# Fitting a helical minibinder to a WXG100 protein

How does a small, highly charged protein cover a long, greasy surface without burying its own charges? The target is a WXG100 family type VII secretion target from Streptomycetaceae. Its helices display aliphatic and aromatic side chains bordered by polar ones, and a 72-residue minibinder meets them with two helices of its own. Every structure and every effect on binding described here comes from computation, not experiment.

Target sequence: MTDHILVNFETVHHAAEEVKASAGRIEQLLSDLKTDVTRIAQSWQGKAQEGYNVQQAKWDSAASDLHTTTTQIATSLENAAQSYRTTEDSNAKLWQH

Starting binder: SKEKKKKEEEELIKKEEEKEDELEEDKEKIAEIKKKFSKVKPELKNLLGNSDLYKNAIDSIEALIELIAKNQ

The predicted pose of the binder on its target:
Amino acid sequence: MTDHILVNFETVHHAAEEVKASAGRIEQLLSDLKTDVTRIAQSWQGKAQEGYNVQQAKWDSAASDLHTTTTQIATSLENAAQSYRTTEDSNAKLWQH
Amino acid sequence: SKEKKKKEEEELIKKEEEKEDELEEDKEKIAEIKKKFSKVKPELKNLLGNSDLYKNAIDSIEALIELIAKNQ
């Protein structure tokens, strides 16, 4: 067996599942962080509140982009995994002439 | 009366102790937030690498955490 990593359905599907799992952990941690941060800042007023609101909006935008991008990565990997599955099935049929 | 002044002093001390407890809880929460962030940062880097998305997310979170710590 060679030292090279074989690219097949199982390898790519596992990568897709790893991306989903990692994204889920990150989103949970960010949600917990946002809850904690919001509780501390909720009594702030004036310029401190305005500064908090600006930074929170930047955080929300980054979190939204993270969610969108990780979802697209996982979907693209799953689509690639299905393509490898289709190629493997076609090769098996080729030998069945 | 002497008893009334003593009770008023005890209530003021208790109120001050409650305020100090709340400030200590906020400091502990900020430390916990920083600890949680230190766990998130390597997972984000593993997922996103050194992409602009990674840098923007890290910068946004760090700026917010620093703002909160500065205003305590």
């Amino acid at each position: 067996m060679t030292d090279h990593i074989l690219v097949n359905f199982e390898t790519v599907h596992h990568a897709a599942e790893e991306v989903k799992a990692s994204a889920g952990r990150i989103e949970q941690l960010l949600s917990d962080l946002k809850t904690d941060v919001t509780r501390i800042a909720q009594s702030w007023q004036g310029k401190a509140q305005e500064g908090y609101n600006v930074q929170q909006a930047k955080w929300d935008s980054a979190a939204s982009d993270l969610h969108t991008t990780t979802t697209q990565i996982a979907t693209s990997l799953e689509n690639a995994a299905q393509s490898y599955r289709t190629t493997e099935d076609s090769n098996a049929k080729l030998w069945q002439h | 009366s002497k008893e009334k002044k003593k009770k008023e002093e005890e209530e003021l001390i208790k109120k001050e102790e409650e305020k100090e407890d709340e400030l200590e809880e906020d400091k502990e929460k900020i430390a916990e937030i920083k600890k949680k962030f230190s766990k998130v940062k390597p997972e984000l880097k593993n997922l996103l690498g050194n992409s602009d998305l990674y840098k923007n997310a890290i910068d946004s979170i760090e700026a917010l955490i620093e703002l909160i710590a500065k205003n305590q």

Each design is compared with the working design, the best so far, which is initially the starting binder. Edits always refer to the binder.

## The aromatic end and its rim

What does L67M do? The binder's Leu67, on its second helix, rests against the target's Gly51 and Tyr52. Predicted binding is unchanged, and leucine stays. Methionine keeps those neighbors and reaches the target's Trp44 and Gln55, while the binder's Ala63 also settles against Gln55. Touching more of the target evidently need not bring a gain.

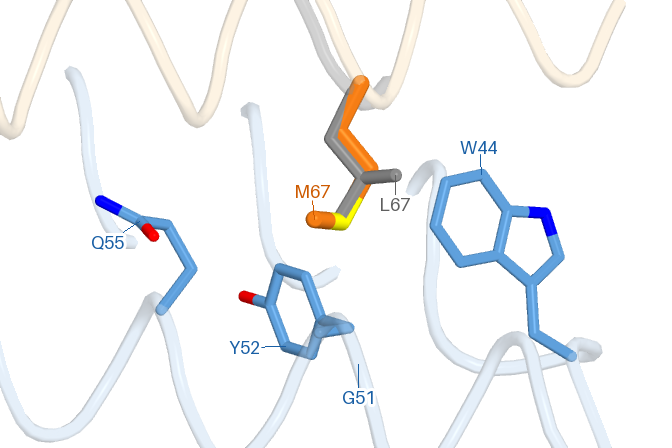
L67M beside the target's Trp44, Gly51, Tyr52 and Gln55, with the old side chain gray, the new one orange and target residues blue. In every panel, a dashed line is a polar contact in that particular model; a bond that most other predictions lack is treated as absent in the text.

What if that edit comes as part of K36H/L64R/L67M? The binder's Lys36 lies along the target's Leu33 and forms a salt bridge with its Asp36. Leu64 nestles among the target's Val37, Tyr52, Gln55 and Trp59, next to the patch that Leu67 covers. This design ranks worse and is set aside, with no reliable pose to inspect. Since L67M alone is neutral, suspicion falls on losing the lysine or putting arginine's charge among aromatic rings.

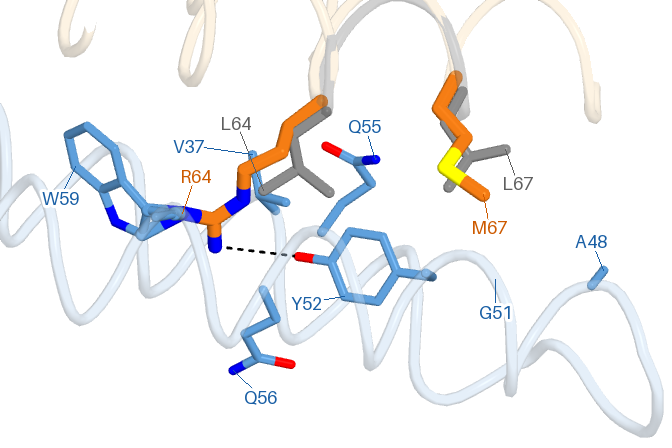
L64R/L67M with the target's Val37, Tyr52, Gln55 and Trp59.

Can D26N make a difference? The binder's Asp26, on the first helix, only grazes the target's Ile40. Predicted binding is improved, and this becomes the working design. Asparagine makes the same faint contact, so the contacts do not explain the gain. Perhaps a neutral amide is easier than a carboxylate to hold beside a hydrophobic residue.

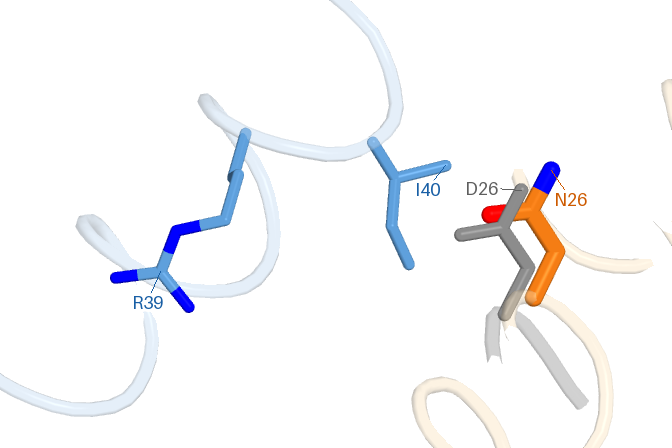
D26N near the target's Arg39 and Ile40.

How does the same region receive L64D? In the working design, Leu64 touches the target's Val37, Tyr52, Gln55, Gln56 and Trp59. The edit is expected to reduce affinity sharply and is dropped. The binder can no longer be placed with confidence. Aspartate probably fills too little of the space and must shed water with no positive partner to compensate.

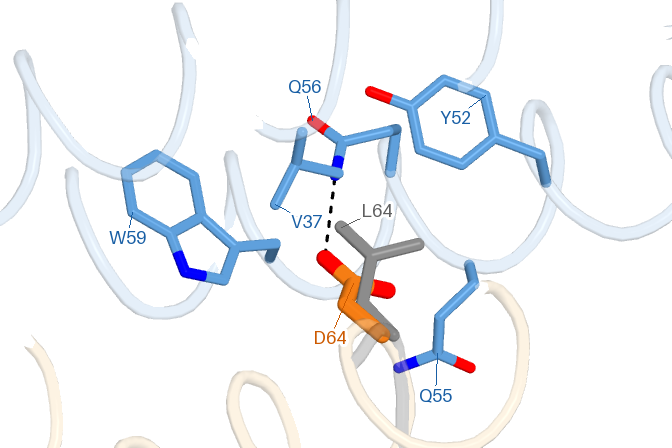
L64D among the target's Val37, Tyr52, Gln55, Gln56 and Trp59.

## The aliphatic stripe and its charged border

What happens with I33Q/L44E/L47M, all on the first helix? The binder's Ile33 meets the target's Leu33, Asp36 and Val37. Leu44 touches the target's Ile26 and Leu66, and Leu47 its Val19, Ala23, Ile26 and Thr70. The design ranks far worse and is discarded, its pose uncertain. Polar groups at 33 and 44 plausibly break up the hydrophobic face, though no single edit can be blamed.

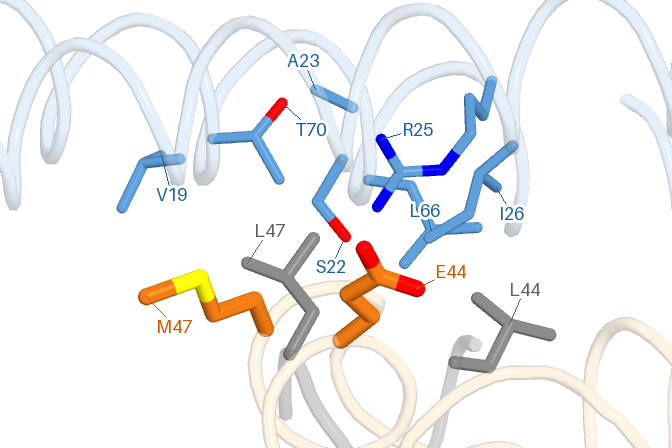
L44E/L47M laid onto the earlier design's pose, near the target's Val19, Ala23, Ile26, Leu66 and Thr70.

What follows from reversing a charge with K36E? The binder's Lys36 still leans on the target's Leu33 and pairs with its Asp36. Predicted binding is reduced, so lysine remains. Glutamate loses both contacts and merely brushes the target's Leu29, probably because it is repelled by that aspartate.

The change also spreads. The binder's Ile33 leaves the target's Val37, its Leu47 leaves Ile26, and its Lys29 comes close to the like-charged Arg39. A new contact between the binder's Ala57 and the target's Leu66 does not make up the difference.

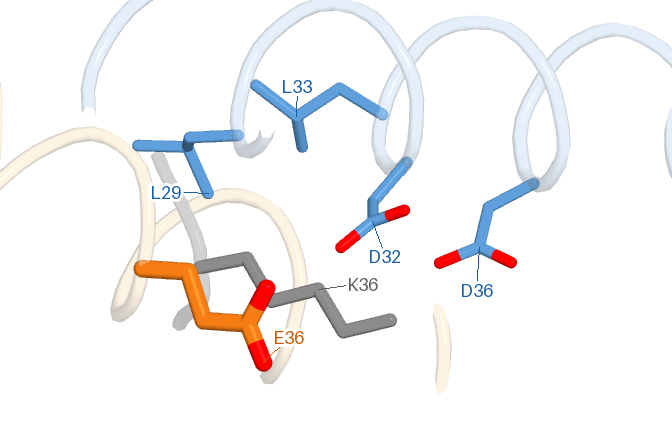
K36E beside the target's Leu29, Asp32, Leu33 and Asp36.

And K36I/L53G/A57V? Besides the salt-bridging lysine, this replaces two second-helix residues: Leu53, which covers the target's Asp65, Leu66 and Thr69, and Ala57, which just reaches its Ala62. The combination ranks worse and is not kept. No dependable pose emerges. Isoleucine cannot form a salt bridge, and glycine both removes a side chain and tends to loosen a helix, but their effects cannot be separated.

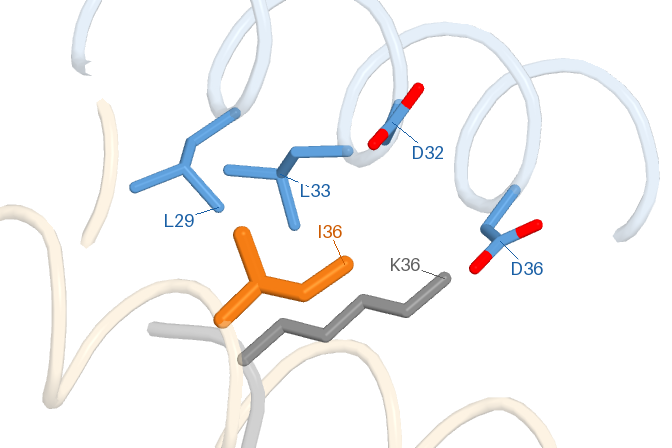
K36I with the target's Leu29, Asp32, Leu33 and Asp36.

How does an aromatic ring fare in L44F? The binder's Leu44 spans the target's Ile26 and Leu66. Predicted binding is greatly reduced, and leucine is retained. With the placement now doubtful, the reason is an inference: a broad, rigid ring may not fit where a branched chain does. Hydrophobicity alone seems insufficient here.

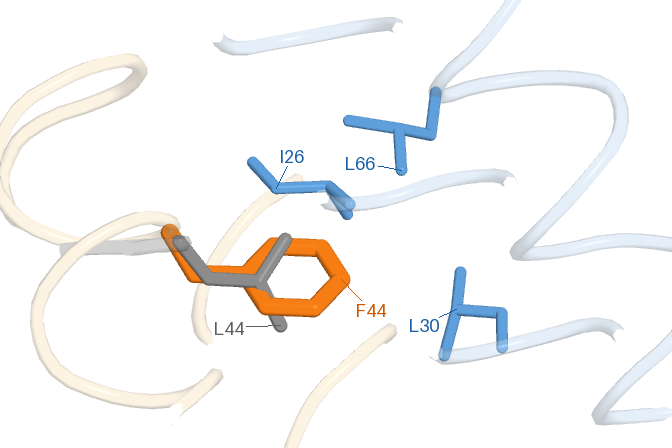
L44F near the target's Ile26, Leu30 and Leu66.

One helical turn along, what does L47G do? The binder's Leu47 sits among the target's Val19, Ala23, Ile26 and Thr70. This edit is expected to reduce affinity substantially and goes no further. The modelled complex has no trustworthy arrangement. Glycine likely leaves that patch uncovered and may also fray the binder's helix.

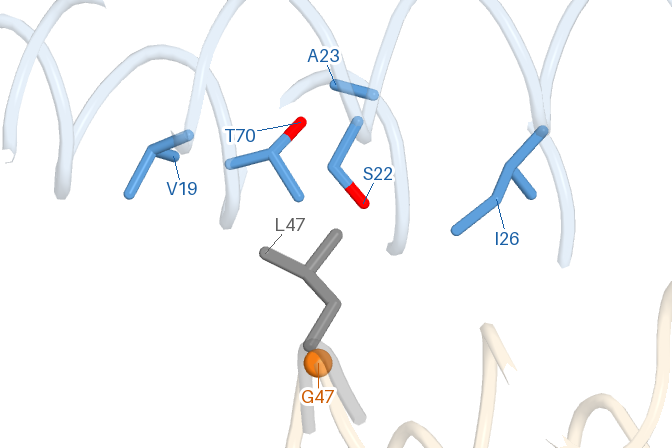
L47G with the target's Val19, Ser22, Ala23, Ile26 and Thr70.

## Around the target's Trp59 and Arg25

What should we expect from K36Y/I61F/A63E? The binder's Lys36 pairs with the target's Asp36, Ile61 lies against its Leu30 and Trp59, and Ala63 skims its Gln55. The design ranks far worse and is abandoned, without a credible pose. Crowding at 61, the missing lysine or the added acid could each contribute.

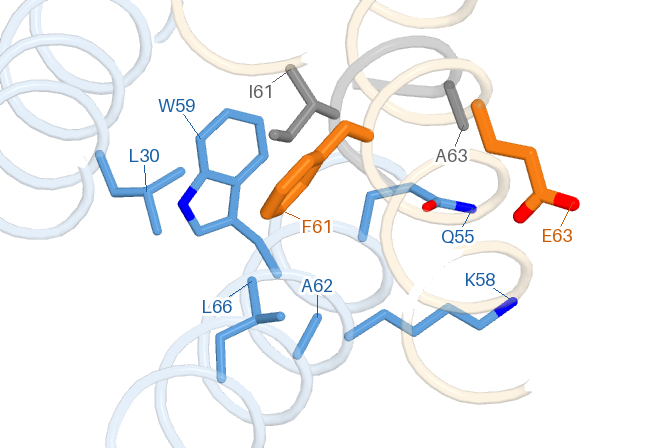
I61F/A63E near the target's Leu30, Gln55, Lys58, Trp59 and Ala62.

What about E43Y by itself? The binder's Glu43, on the first helix, forms a salt bridge with the target's Arg25 and touches its Ile26. Predicted binding is strongly reduced, so glutamate stays. Tyrosine's position cannot be read reliably. It probably costs a useful charge pair while adding bulk that this edge cannot accommodate.

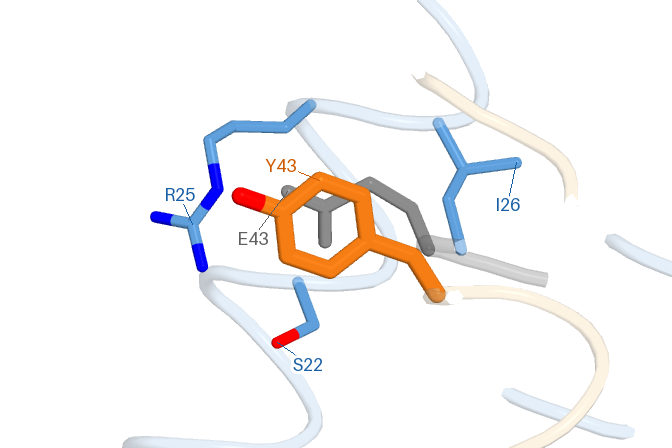
E43Y beside the target's Ser22, Arg25 and Ile26.

How does K41R/A57V/I61T compare? The binder's Lys41 has no lasting contact with the target, Ala57 hardly reaches the target's Ala62, and Ile61 rests on its Leu30 and Trp59. The design ranks better, and all three edits enter the working design.

Val57 now sits against the target's Ala62, Thr61 hydrogen-bonds to its Trp59, and Arg41 makes no steady contact. The binder's Glu43 gains a hydrogen bond to the target's Ser22, while its Ser60 backbone and Ala63 engage Gln55. Its Leu48 and Leu67 lose touch with the target's Leu66 and Gly51, respectively. A closer fit with added hydrogen bonds may explain the gain, but no edit earns the credit alone, and A57V also appeared in a design that ranked worse.

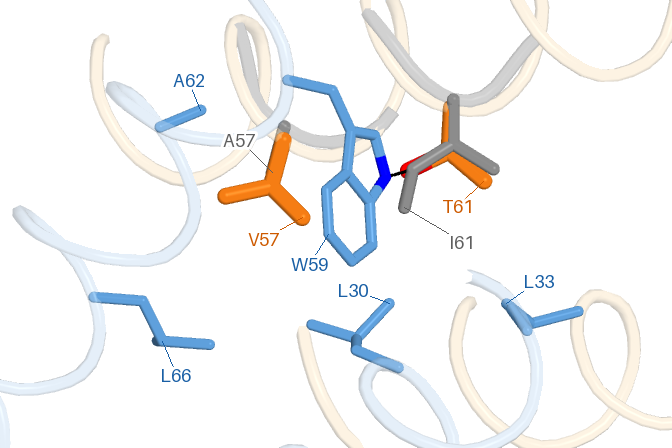
A57V/I61T with the target's Leu30, Leu33, Trp59, Ala62 and Leu66.

What does L64D do in this new setting? Leu64 still contacts the target's Val37, Tyr52, Gln55 and Trp59. Predicted binding is reduced, though less severely than before, and the edit is rejected. This time the pose can be read: aspartate keeps Gln55 and Trp59 but loses Val37 and Tyr52, and the binder's Ile68 also parts from Tyr52. That supports the idea that this pocket needs leucine's nonpolar bulk.

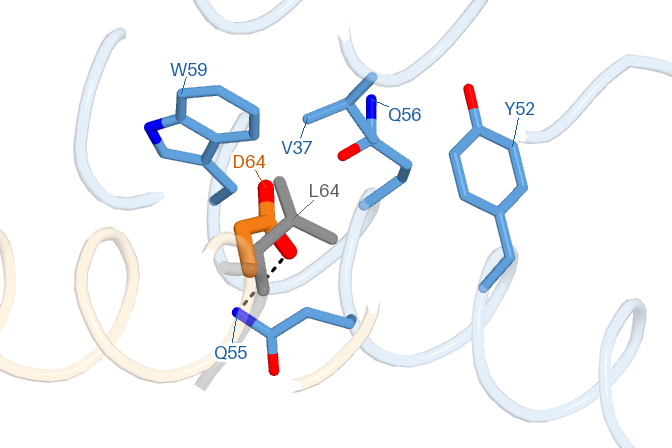
L64D with the target's Val37, Tyr52, Gln55, Gln56 and Trp59.

## The binder's tip and the flanks of the site

Does S1N matter? The binder's Ser1 lies in a loop at the start of the chain, with no persistent target contact. Predicted binding is unchanged, and serine is kept. Asparagine finds no partner either, as one might expect so far from the interface.

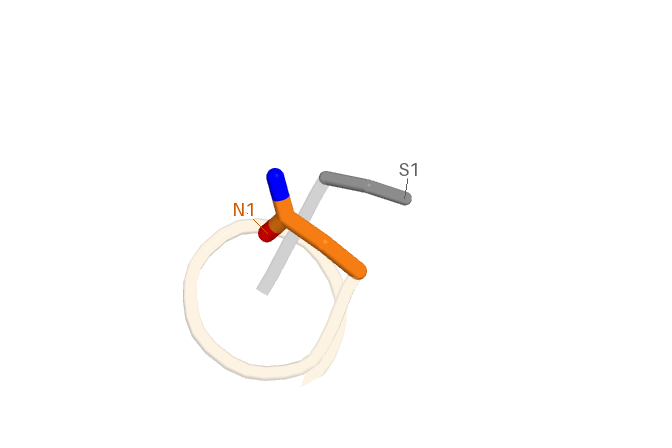
S1N with the old binder laid onto the new pose and no target residue close enough to draw.

What comes of exchanging nonpolar side chains in I33M/L53V? The binder's Ile33 contacts the target's Leu33, Asp36 and Val37, while Leu53 contacts its Asp65, Leu66 and Thr69. The pair is expected to enhance affinity, and both edits join the working design.

Met33 keeps the same neighbors, Val53 gives up Thr69, and the binder's Leu48 regains the target's Leu66. Meanwhile the binder's Lys36 loses its salt bridge, its Glu43 leaves the target's Ile26, and its Leu44 leaves Leu66. These contacts offer no clear explanation. Flexible methionine and smaller valine may let the helices seat better, and the Lys36 salt bridge is apparently dispensable in this setting.

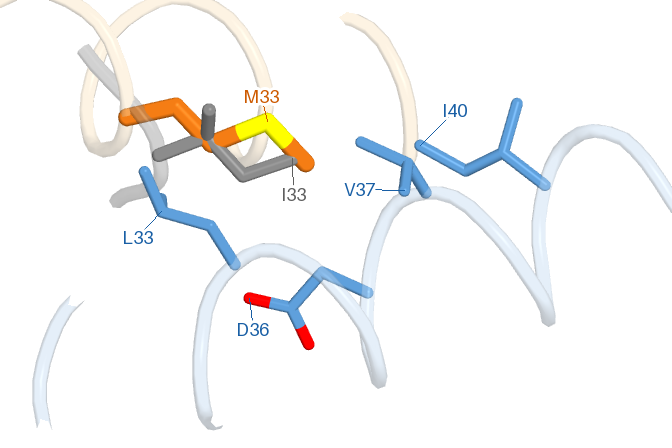
I33M against the target's Leu33, Asp36, Val37 and Ile40.

## Beside the target's Trp44 loop

What does the longer amide of N71Q bring? The binder's Asn71, near the end of the second helix, lies against Trp44 in the target's loop. The design ranks about the same, so asparagine stays. Glutamine touches the same ring, suggesting that either length serves at this edge.

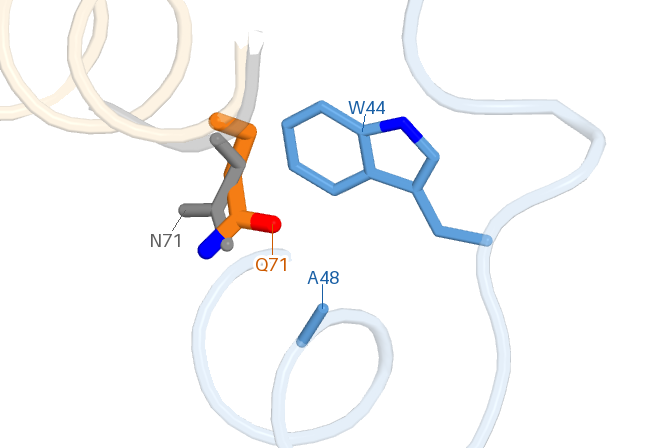
N71Q near the target's Trp44 and Ala48.

And the shorter branch of I68V? The binder's Ile68 touches the target's Val37, Ile40, Trp44 and Tyr52. Predicted binding is essentially unchanged, and isoleucine remains. Valine loses Tyr52 but holds the others, which seem sufficient.

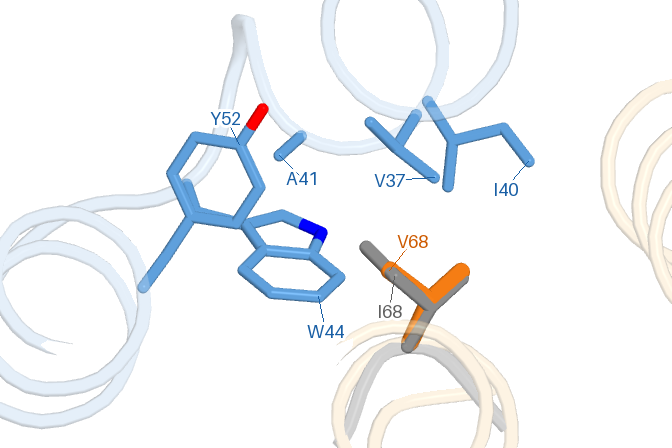
I68V among the target's Val37, Ile40, Ala41, Trp44 and Tyr52.

## What the target asks of a binder

The best design overall carries D26N/I33M/K41R/L53V/A57V/I61T. It ranks far better than the start, and its interface is predicted with confidence.

Final binder: SKEKKKKEEEELIKKEEEKEDELEENKEKIAEMKKKFSKVRPELKNLLGNSDVYKNVIDSTEALIELIAKNQ

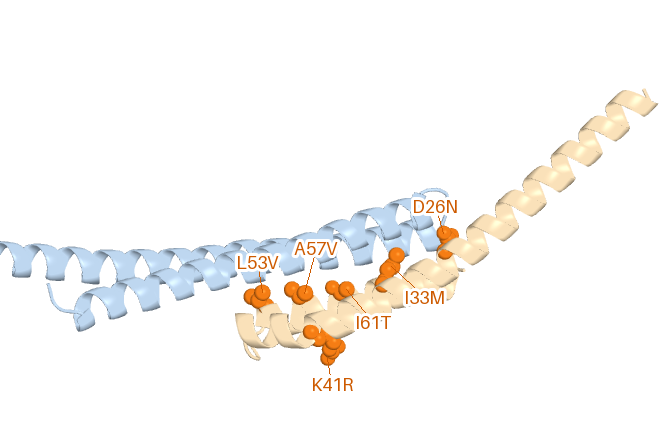
The final complex, with the target pale blue, the binder pale orange and side chains that differ from the start shown as orange spheres.

The predictions favor an aliphatic face with carefully matched shapes. The binder's Leu44 and Leu47 cover the target's stripe around Val19, Ala23 and Ile26, while Leu64 fills the pocket by the target's Val37, Tyr52 and Trp59. At the border, they favor the binder's Glu43 opposite the target's Arg25, lysine over glutamate at binder position 36, and neutral asparagine over aspartate at 26.

Methionine at 33 with valine at 53 is favored as a pair. So is the group of Arg41, Val57 and Thr61, in which threonine offers the target's Trp59 a hydrogen bond. Binder positions 67, 68 and 71 tolerate the conservative exchanges tried.

The predictions argue against an acid at binder position 64 or 36, an aromatic ring at 43 or 44, and glycine at 47. This target appears to want its hydrophobic surface covered by side chains of the right size, with charges kept at the rim and facing their opposites.